# Reshaping a minibinder for threonylcarbamoyl-AMP synthase

The target is threonylcarbamoyl-AMP synthase from Aliikangiella.

Target sequence: MLSRESINNAVDAVRAGGVIAYPTESVYGLGCDPDNNHALNQILAIKRREAHKGLIILVSQIEQAFPYIQKLSSAQLEQITQIEPRATTWLIPRQANVSELLCGQHPKLAVRITQHPVANAICEELNSALVSTSCNLAGEEALTSELQVKTLMPEGIDYVVGGEVGGQSPSRIVDIETGVVVRE

Starting binder: MNKYGFVTDDEFNFAYKMGKLLKYISRIDNGVDVEQSKKNIEELLKTFSKEELKLAIKIVEARR

Co-folded model of the target and the binder:
């Protein structure tokens, strides 16, 4: 559940360049520091994913994404910061120096402002963006509990945060530049 | 198709192609580079899957 100790342990692991597993709005996620290529490679290795596949970043506040994205207009900022019941992941033009491990060859980065109590608390304590992707092996269903993660995932996860997933369907995906809804 | 918390390559690519499609349509509507834009649309649509075409049509119709 949400405890100061478990959040602090997760944050310590991320800051040390480790990989954490933590609950999100839908399923358990794998996360790390977006600036740490070793940690990013570890996530990709756990998932048996090629480096060109993009991940997302979670933030508790949009300002935490600013090192990774191009400047947003006032209208875009107003739009993306509205609190909505359904989670939305925004595709935002990225900065050129963002790691290819994070975004592959795509010119945009996927960003979500998380309202999940555990994910939000981790981002708040880090005061920075957190990498996110579903916690699963390639081709398998994403995991939804701490027990599943500890039992089924291979080595390479430095801390598993307890808590309840939100049980939502996968987020909407919207392109901030065009307003195109890529996934409802 | 991964629907659990991250964006697939296909979803990124669709966003990119859809942006180009909307741009070419806007150019035609404004009478700018009309014939080249029509040609560009023809080539672009060859890269859309059946599912992507369905979605693209809905998006274009909603913007009328």
């Amino acid at each position: 559940m949400l405890s100061r100790e478990s959040i602090n342990n997760a944050v310590d692991a991320v800051r040390a360049g480790g990989v954490i597993a933590y609950p999100t709005e839908s399923v358990y996620g794998l996360g790390c520091d977006p600036d740490n290529n070793h940690a990013l490679n570890q996530i990709l290795a756990i998932k048996r994913r090629e480096a060109h596949k993009g991940l997302i970043i979670l933030v508790s506040q949009i300002e935490q994404a600013f090192p990774y994205i191009q400047k947003l207009s006032s209208a875009q900022l107003e739009q993306i910061t509205q609190i909505e019941p359904r989670a939305t992941t925004w595709l935002i033009p990225r900065q050129a120096n963002v790691s290819e491990l994070l975004c592959g060859q795509h010119p945009k980065l996927a960003v979500r402002i998380t309202q999940h109590p555990v994910a939000n608390a981790i981002c708040e304590e880090l005061n920075s963006a957190l990498v996110s992707t579903s916690c699963n092996l390639a081709g398998e269903e994403a995991l939804t509990s701490e027990l599943q993660v500890k039992t089924l995932m291979p080595e390479g996860i430095d801390y598993v945060v307890g808590g309840e997933v939100g049980g939502q369907s996968p987020s909407r995906i919207v392109d901030i530049e065009t307003g195109v809804v890529v996934r409802e | 198709m991964n629907k659990y918390g991250f964006v697939t390559d296909d979803e990124f690519n669709f966003a990119y192609k859809m942006g180009k499609l909307l741009k070419y349509i806007s150019r035609i509507d404004n009478g700018v580079d009309v014939e080249q834009s029509k040609k560009n649309i023809e080539e672009l649509l060859k890269t859309f899957s059946k599912e992507e075409l369905k979605l693209a049509i809905k998006i274009v119709e909603a913007r009328r």

Every structure and binding outcome here was computed, and nothing was measured in a lab.

## Round 1: V7F, D9E, R63Y

In the starting binder, the first template, loop residue V7 sat against the target's L91, A110 and I173. D9, on helix 1, hydrogen-bonded to target H106, and R63, on helix 3, to the backbone of target T178.

The variant was far less likely to bind, by the model, and could not be placed reliably. Phenylalanine may have been too bulky for the valine's site, though either other swap could have contributed.

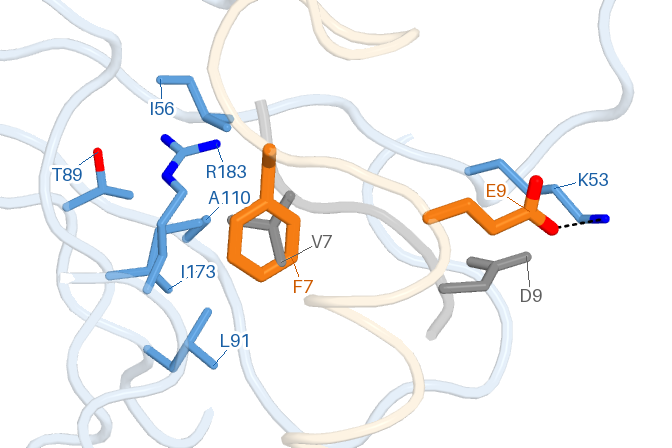
Binder swaps V7F and D9E with target K53, L91, A110 and I173, showing old side chains in gray, new ones in orange and target residues in blue. These views use one predicted model apiece and draw its polar contacts as dashes; the discussion ignores those that don't recur across predictions.

## Round 2: G5E, D9E, E11D, L55K

The binder's G5 only grazed target I56 and R112, as L55, on helix 3, did target V181 and V182. D9 held target H106, while E11 lay against target I173 and V182 and formed a salt bridge with R183.

The modelled interaction got much stronger, and this became the template. E5 made a salt bridge with target R49 and a backbone hydrogen bond to R183. E9 kept H106 and also reached target H52 and K53, D11 preserved its predecessor's contacts, and K55 hydrogen-bonded to the backbone of target V182.

The binder's F6 also gained target V27, I56 and S132, although K3, V7 and F12 lost hold of target P170, L91 and K108, respectively. New polar anchors and a better seated ring probably outweighed those losses, but no single swap can take the credit.

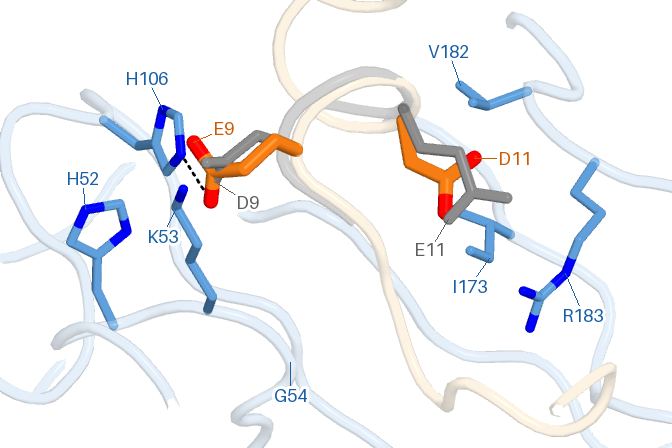
Binder swaps D9E and E11D with target H52, K53, H106, I173, V182 and R183.

## Round 3: E5K, F6V, E9Y

The binder's E5 paired with target R49, and E9 with target H52 and H106. F6 nestled among target V27, I56 and S132 through S134.

By the score, the result was far inferior, and no dependable pose emerged. Lysine would be expected to repel R49, valine to underfill the ring's site, and tyrosine to lack the charge that suited the area around target K53.

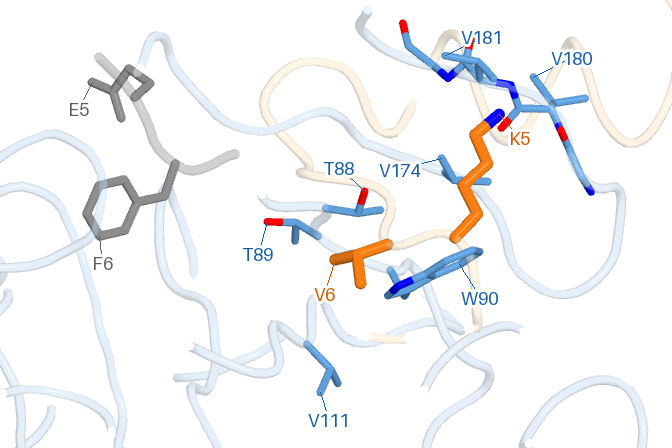
Binder swaps F6V and E5K, with the variant laid onto the earlier pose beside target T88, W90, V111 and V174.

## Round 4: S26N, K54E, E61K

The binder's S26, on helix 1, and K54 and E61, on helix 3, had no lasting contact with the target.

The predicted effect was about neutral, so the template stayed. The new residues also kept clear of the target, which may be why even the charge reversals mattered little together.

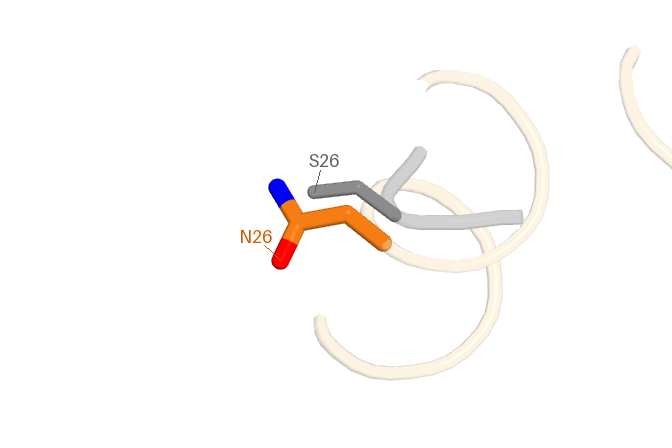
Binder swap S26N, with no target residue near enough to draw.

## Round 5: F14Y, G19P, I59S

On binder helix 1, F14 rested on target V182 and G19 brushed target T178. From helix 3, I59 leaned on target V180.

The modelled interaction got weaker. Y14 added target V180 and P19 met both T178 and V180, but S59 fell out of contact. The binder's F12 and Y16 made gains around target H106 to K108, while V7 lost target I173 and R63 its bond to T178. Proline may have strained the helix, and serine probably made a poor partner for a valine.

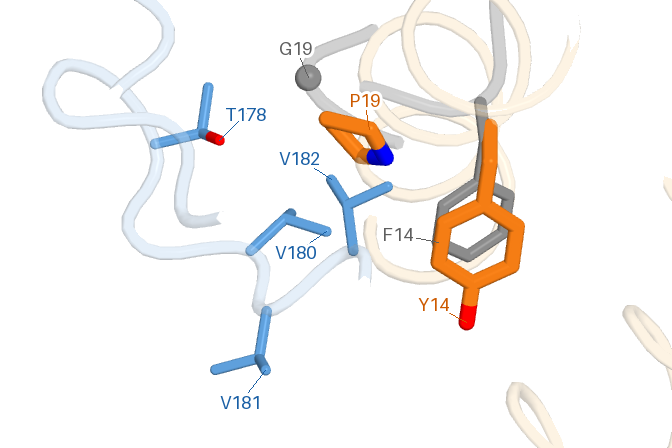
Binder swaps F14Y and G19P with target T178, V180, V181 and V182.

## Round 6: Y16A, S26N, Q36E

The binder's Y16, on helix 1, just skimmed target P107. S26 and helix 2's Q36 lay outside the interface.

This version was superior by the score and took over as the template. None of the new residues touched the target consistently, so contacts do not explain the gain. Alanine's preference for helices may have helped the binder's own fold.

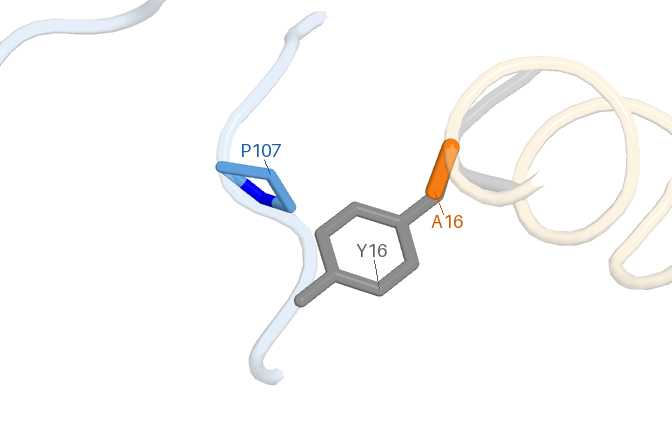
Binder swap Y16A beside target P107.

## Round 7: N2R, E5L, F6V

In the binder's opening loop, N2 lay against target E141 and made a backbone hydrogen bond with it. E5 paired with target R49, and F6 filled the site by target V27, I56 and S132 through S134.

The predicted effect was strongly negative. R2 scarcely reached E141. L5 found target T24, V27, T133 and S134 but could not make the salt bridge, and V6 kept only T133 and a backbone bond to target R183. Binder V7 traded target G54 and I56 for L91. Greasy contacts at position 5 apparently could not make up for losing the charge pair and the ring.

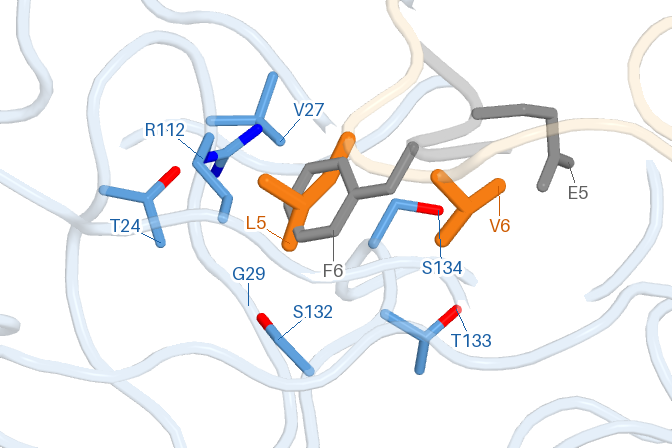
Binder swaps F6V and E5L with target T24, V27, S132, T133 and S134.

## Round 8: E5Y, E9Y, D11N

These swaps each replaced an acid on the binder. E5 had paired with target R49, E9 had met target K53 and H106, and D11 had bridged to target R183.

By the model, binding became far less likely, with no trustworthy placement. Neutral side chains can still hydrogen-bond, but they cannot form salt bridges, which plausibly mattered on this basic surface.

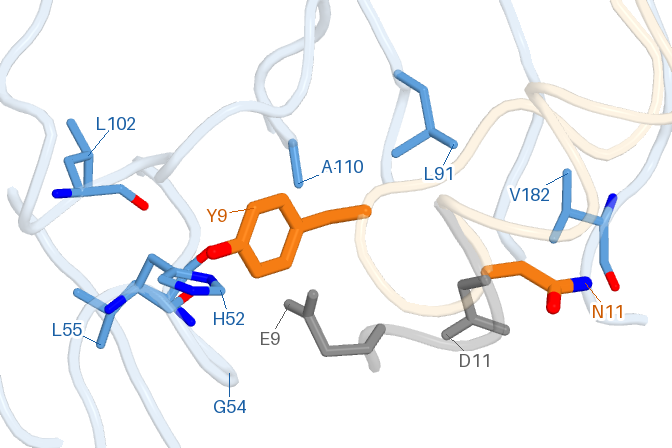
Binder swaps E9Y and D11N, with the variant laid onto the earlier pose near target H52, G54, L91 and V182.

## Round 9: E5W, D11N, F12H, R63M

The binder's E5 and D11 held target R49 and R183. F12, on helix 1, lay against target L91 and H106, and R63 bonded to the backbone of target T178.

The variant proved far inferior by the score, and it took a different pose. W5 and N11 had no regular partners, H12 landed by target F66, I69 and K71, and M63 grazed target N127. With both salt bridges gone, too little may have remained to favor the original site.

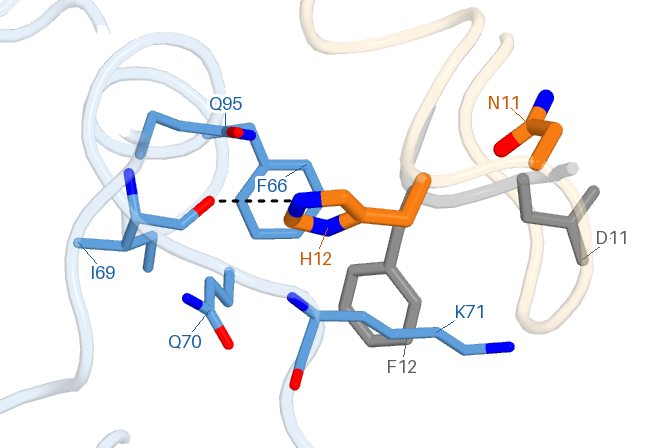
Binder swaps F12H and D11N, with the old binder laid onto the new pose beside target F66, I69 and K71.

## Round 10: G19A, V32E, E61K

The binder's G19 lightly touched target T178. V32, in a loop, and E61, on helix 3, stood clear of the target.

The predicted effect was positive, and the variant became the template. A19 still only brushed T178, and E32 and K61 stayed away, leaving the gain unexplained by their contacts. Alanine may have steadied helix 1, which the proline of round 5 would tend to disrupt.

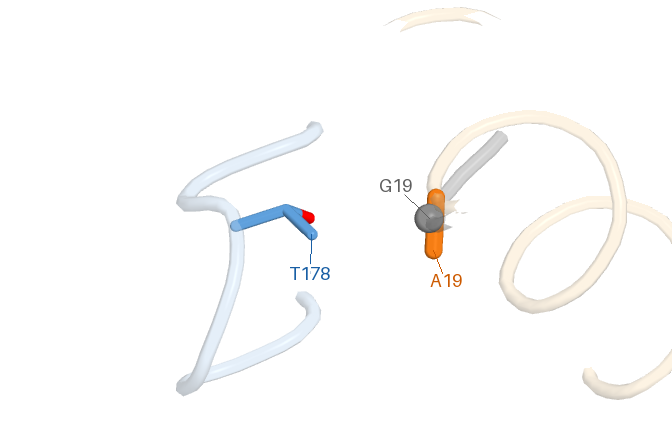
Binder swap G19A beside target T178.

## Round 11: K3I, V7N, A15H

The binder's K3 skimmed target P170, and V7 was tucked among target G54, I56, A110 and I173. A15, on helix 1, sat just within reach of target L91, D175 and V182.

The modelled interaction got much weaker, and the binder found no convincing position. Asparagine probably suited the hydrophobic site poorly, and histidine may have crowded the gap above alanine.

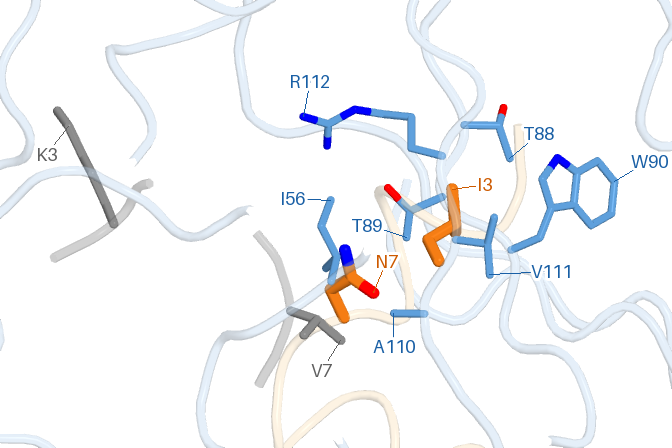
Binder swaps V7N and K3I, with the variant laid onto the earlier pose near target I56, W90, A110 and R112.

## Round 12: N2S, F6Y, F12Y

The binder's N2 now hydrogen-bonded to target S134 and N136. F6 lay among target V27, G29, I56 and S132 through S134, and F12 against target L91 and H106.

This design was less likely to bind, by the model. S2 lost its bonds, Y6 retained only the backbone bond to target R183, and Y12 exchanged target L91 for G54. The neighbors shifted too: binder E5 left target R49 for R112, and Y4 left target V27 for N136 and E140. The added hydroxyl at position 6 may not have fitted, displacing the loop.

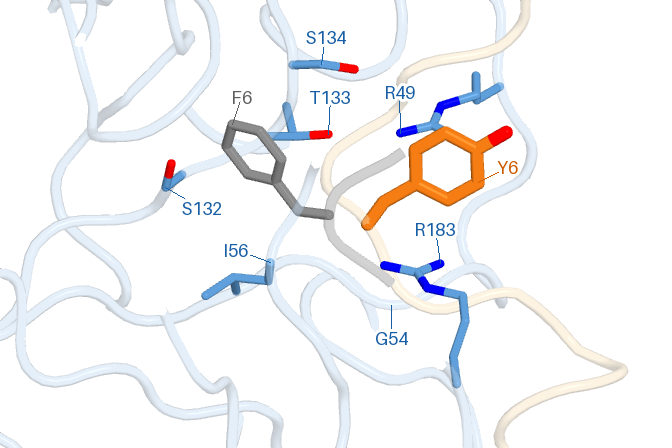
Binder swap F6Y with target R49, I56, S132, T133, S134 and R183.

## Round 13: Y4M, F6L, E9F

The binder's Y4 spanned target V27, A142 and P170, next to F6 in its usual site. E9 engaged target H52, K53 and H106.

The predicted effect was negative. M4 kept only P170. L6 still reached target I56, S132 and T133 but missed V27, G29 and S134, while F9 rested on H106 without hydrogen bonds. The slimmer side chains in the loop probably covered less surface than the rings had.

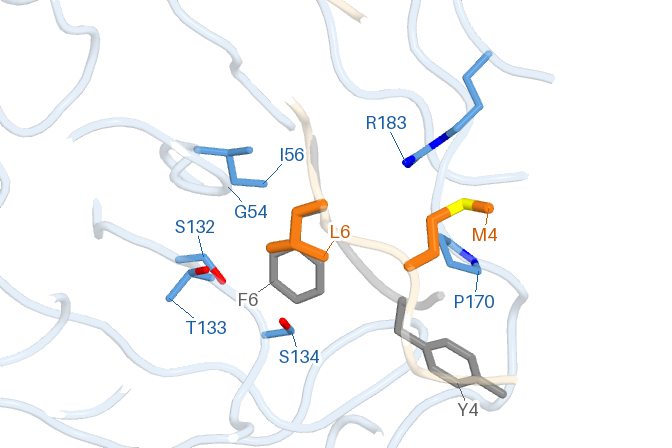
Binder swaps F6L and Y4M with target I56, S132, T133, S134 and P170.

## Round 14: M1F, F6L, D11R, F12I

The binder's M1 glanced off target G139 and E141, and F6 occupied the site by target I56. D11 paired with target R183, and F12 covered target L91 and H106.

The design came out far inferior by the score, without a credible pose. Since a variant carrying F6L had still docked in round 13, the other swaps likely added to the damage, perhaps chiefly by setting an arginine against R183.

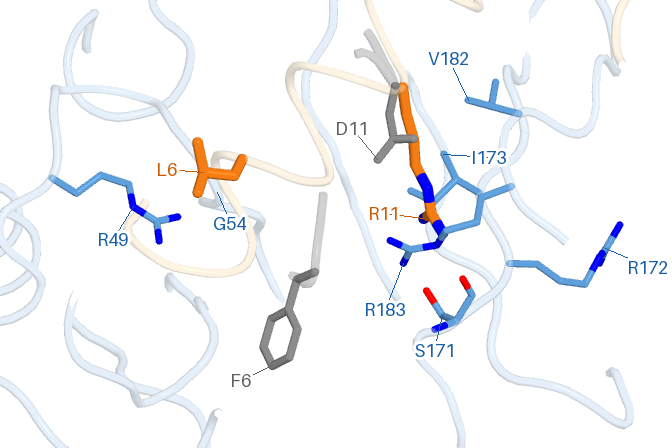
Binder swaps F6L and D11R, with the variant laid onto the earlier pose near target R49, I173, V182 and R183.

## Round 15: E9D, S37T, I41L

The binder's E9 hydrogen-bonded to target H52 and H106 and lay against K53. S37 and I41, on helix 2, were off the interface.

The modelled interaction was about unchanged, and the template stayed. D9 kept both histidine bonds and formed a salt bridge with K53, while T37 and L41 remained out of contact. Binder A15 gained target D175, but D11 lost its bridge to target R183, so gains and losses may have cancelled.

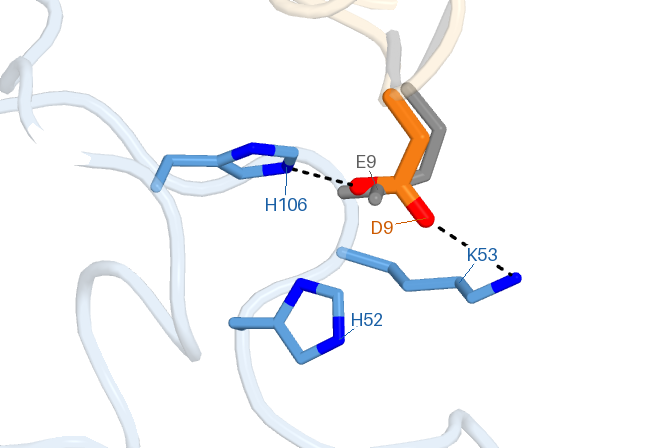
Binder swap E9D with target H52, K53 and H106.

## The final design

The best design was the template from round 10, far superior to the start by the score and with a confidently predicted interface. It carried G5E, D9E, E11D and L55K from round 2, Y16A, S26N and Q36E from round 6, and G19A, V32E and E61K from round 10.

Final binder: MNKYEFVTEDDFNFAAKMAKLLKYINRIDNGEDVEESKKNIEELLKTFSKEELKKAIKIVKARR

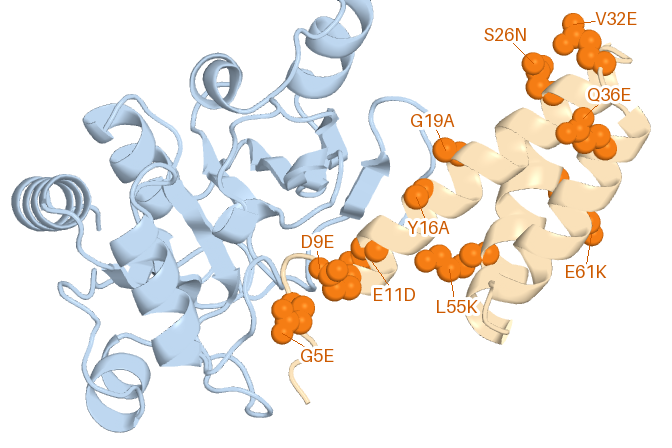
The final complex, with the target in pale blue, the binder in pale orange and side chains that differ from the start as orange spheres.

## What this target wants

Because swaps always came in groups, these preferences are inferences. The predictions favored an interface carried mainly by the binder's opening loop and helix 1. Its hydrophobic center was phenylalanine at 6, against target V27, I56 and S132 through S134, and a compact valine at 7, against target A110 and I173. Aromatic rings at 4 and 12 flanked them, and N2 bonded to target S134 and N136.

Around that center, the predictions favored acids: glutamate at 5 for target R49, glutamate or aspartate at 9 for target H52, K53 and H106, and an acid at 11 near target R183. Along the target's C-terminal stretch, binder F14, M18 and I59 covered V180 and V182, while K55 and R63 hydrogen-bonded to the backbone.

The predictions argued against neutralizing or reversing those acids, shrinking F6 or giving it a hydroxyl, making position 7 bulky or polar, and putting proline in helix 1. At the rim of the interface, alanine at 16 and 19 belonged to the favored designs, possibly because it supported the helix.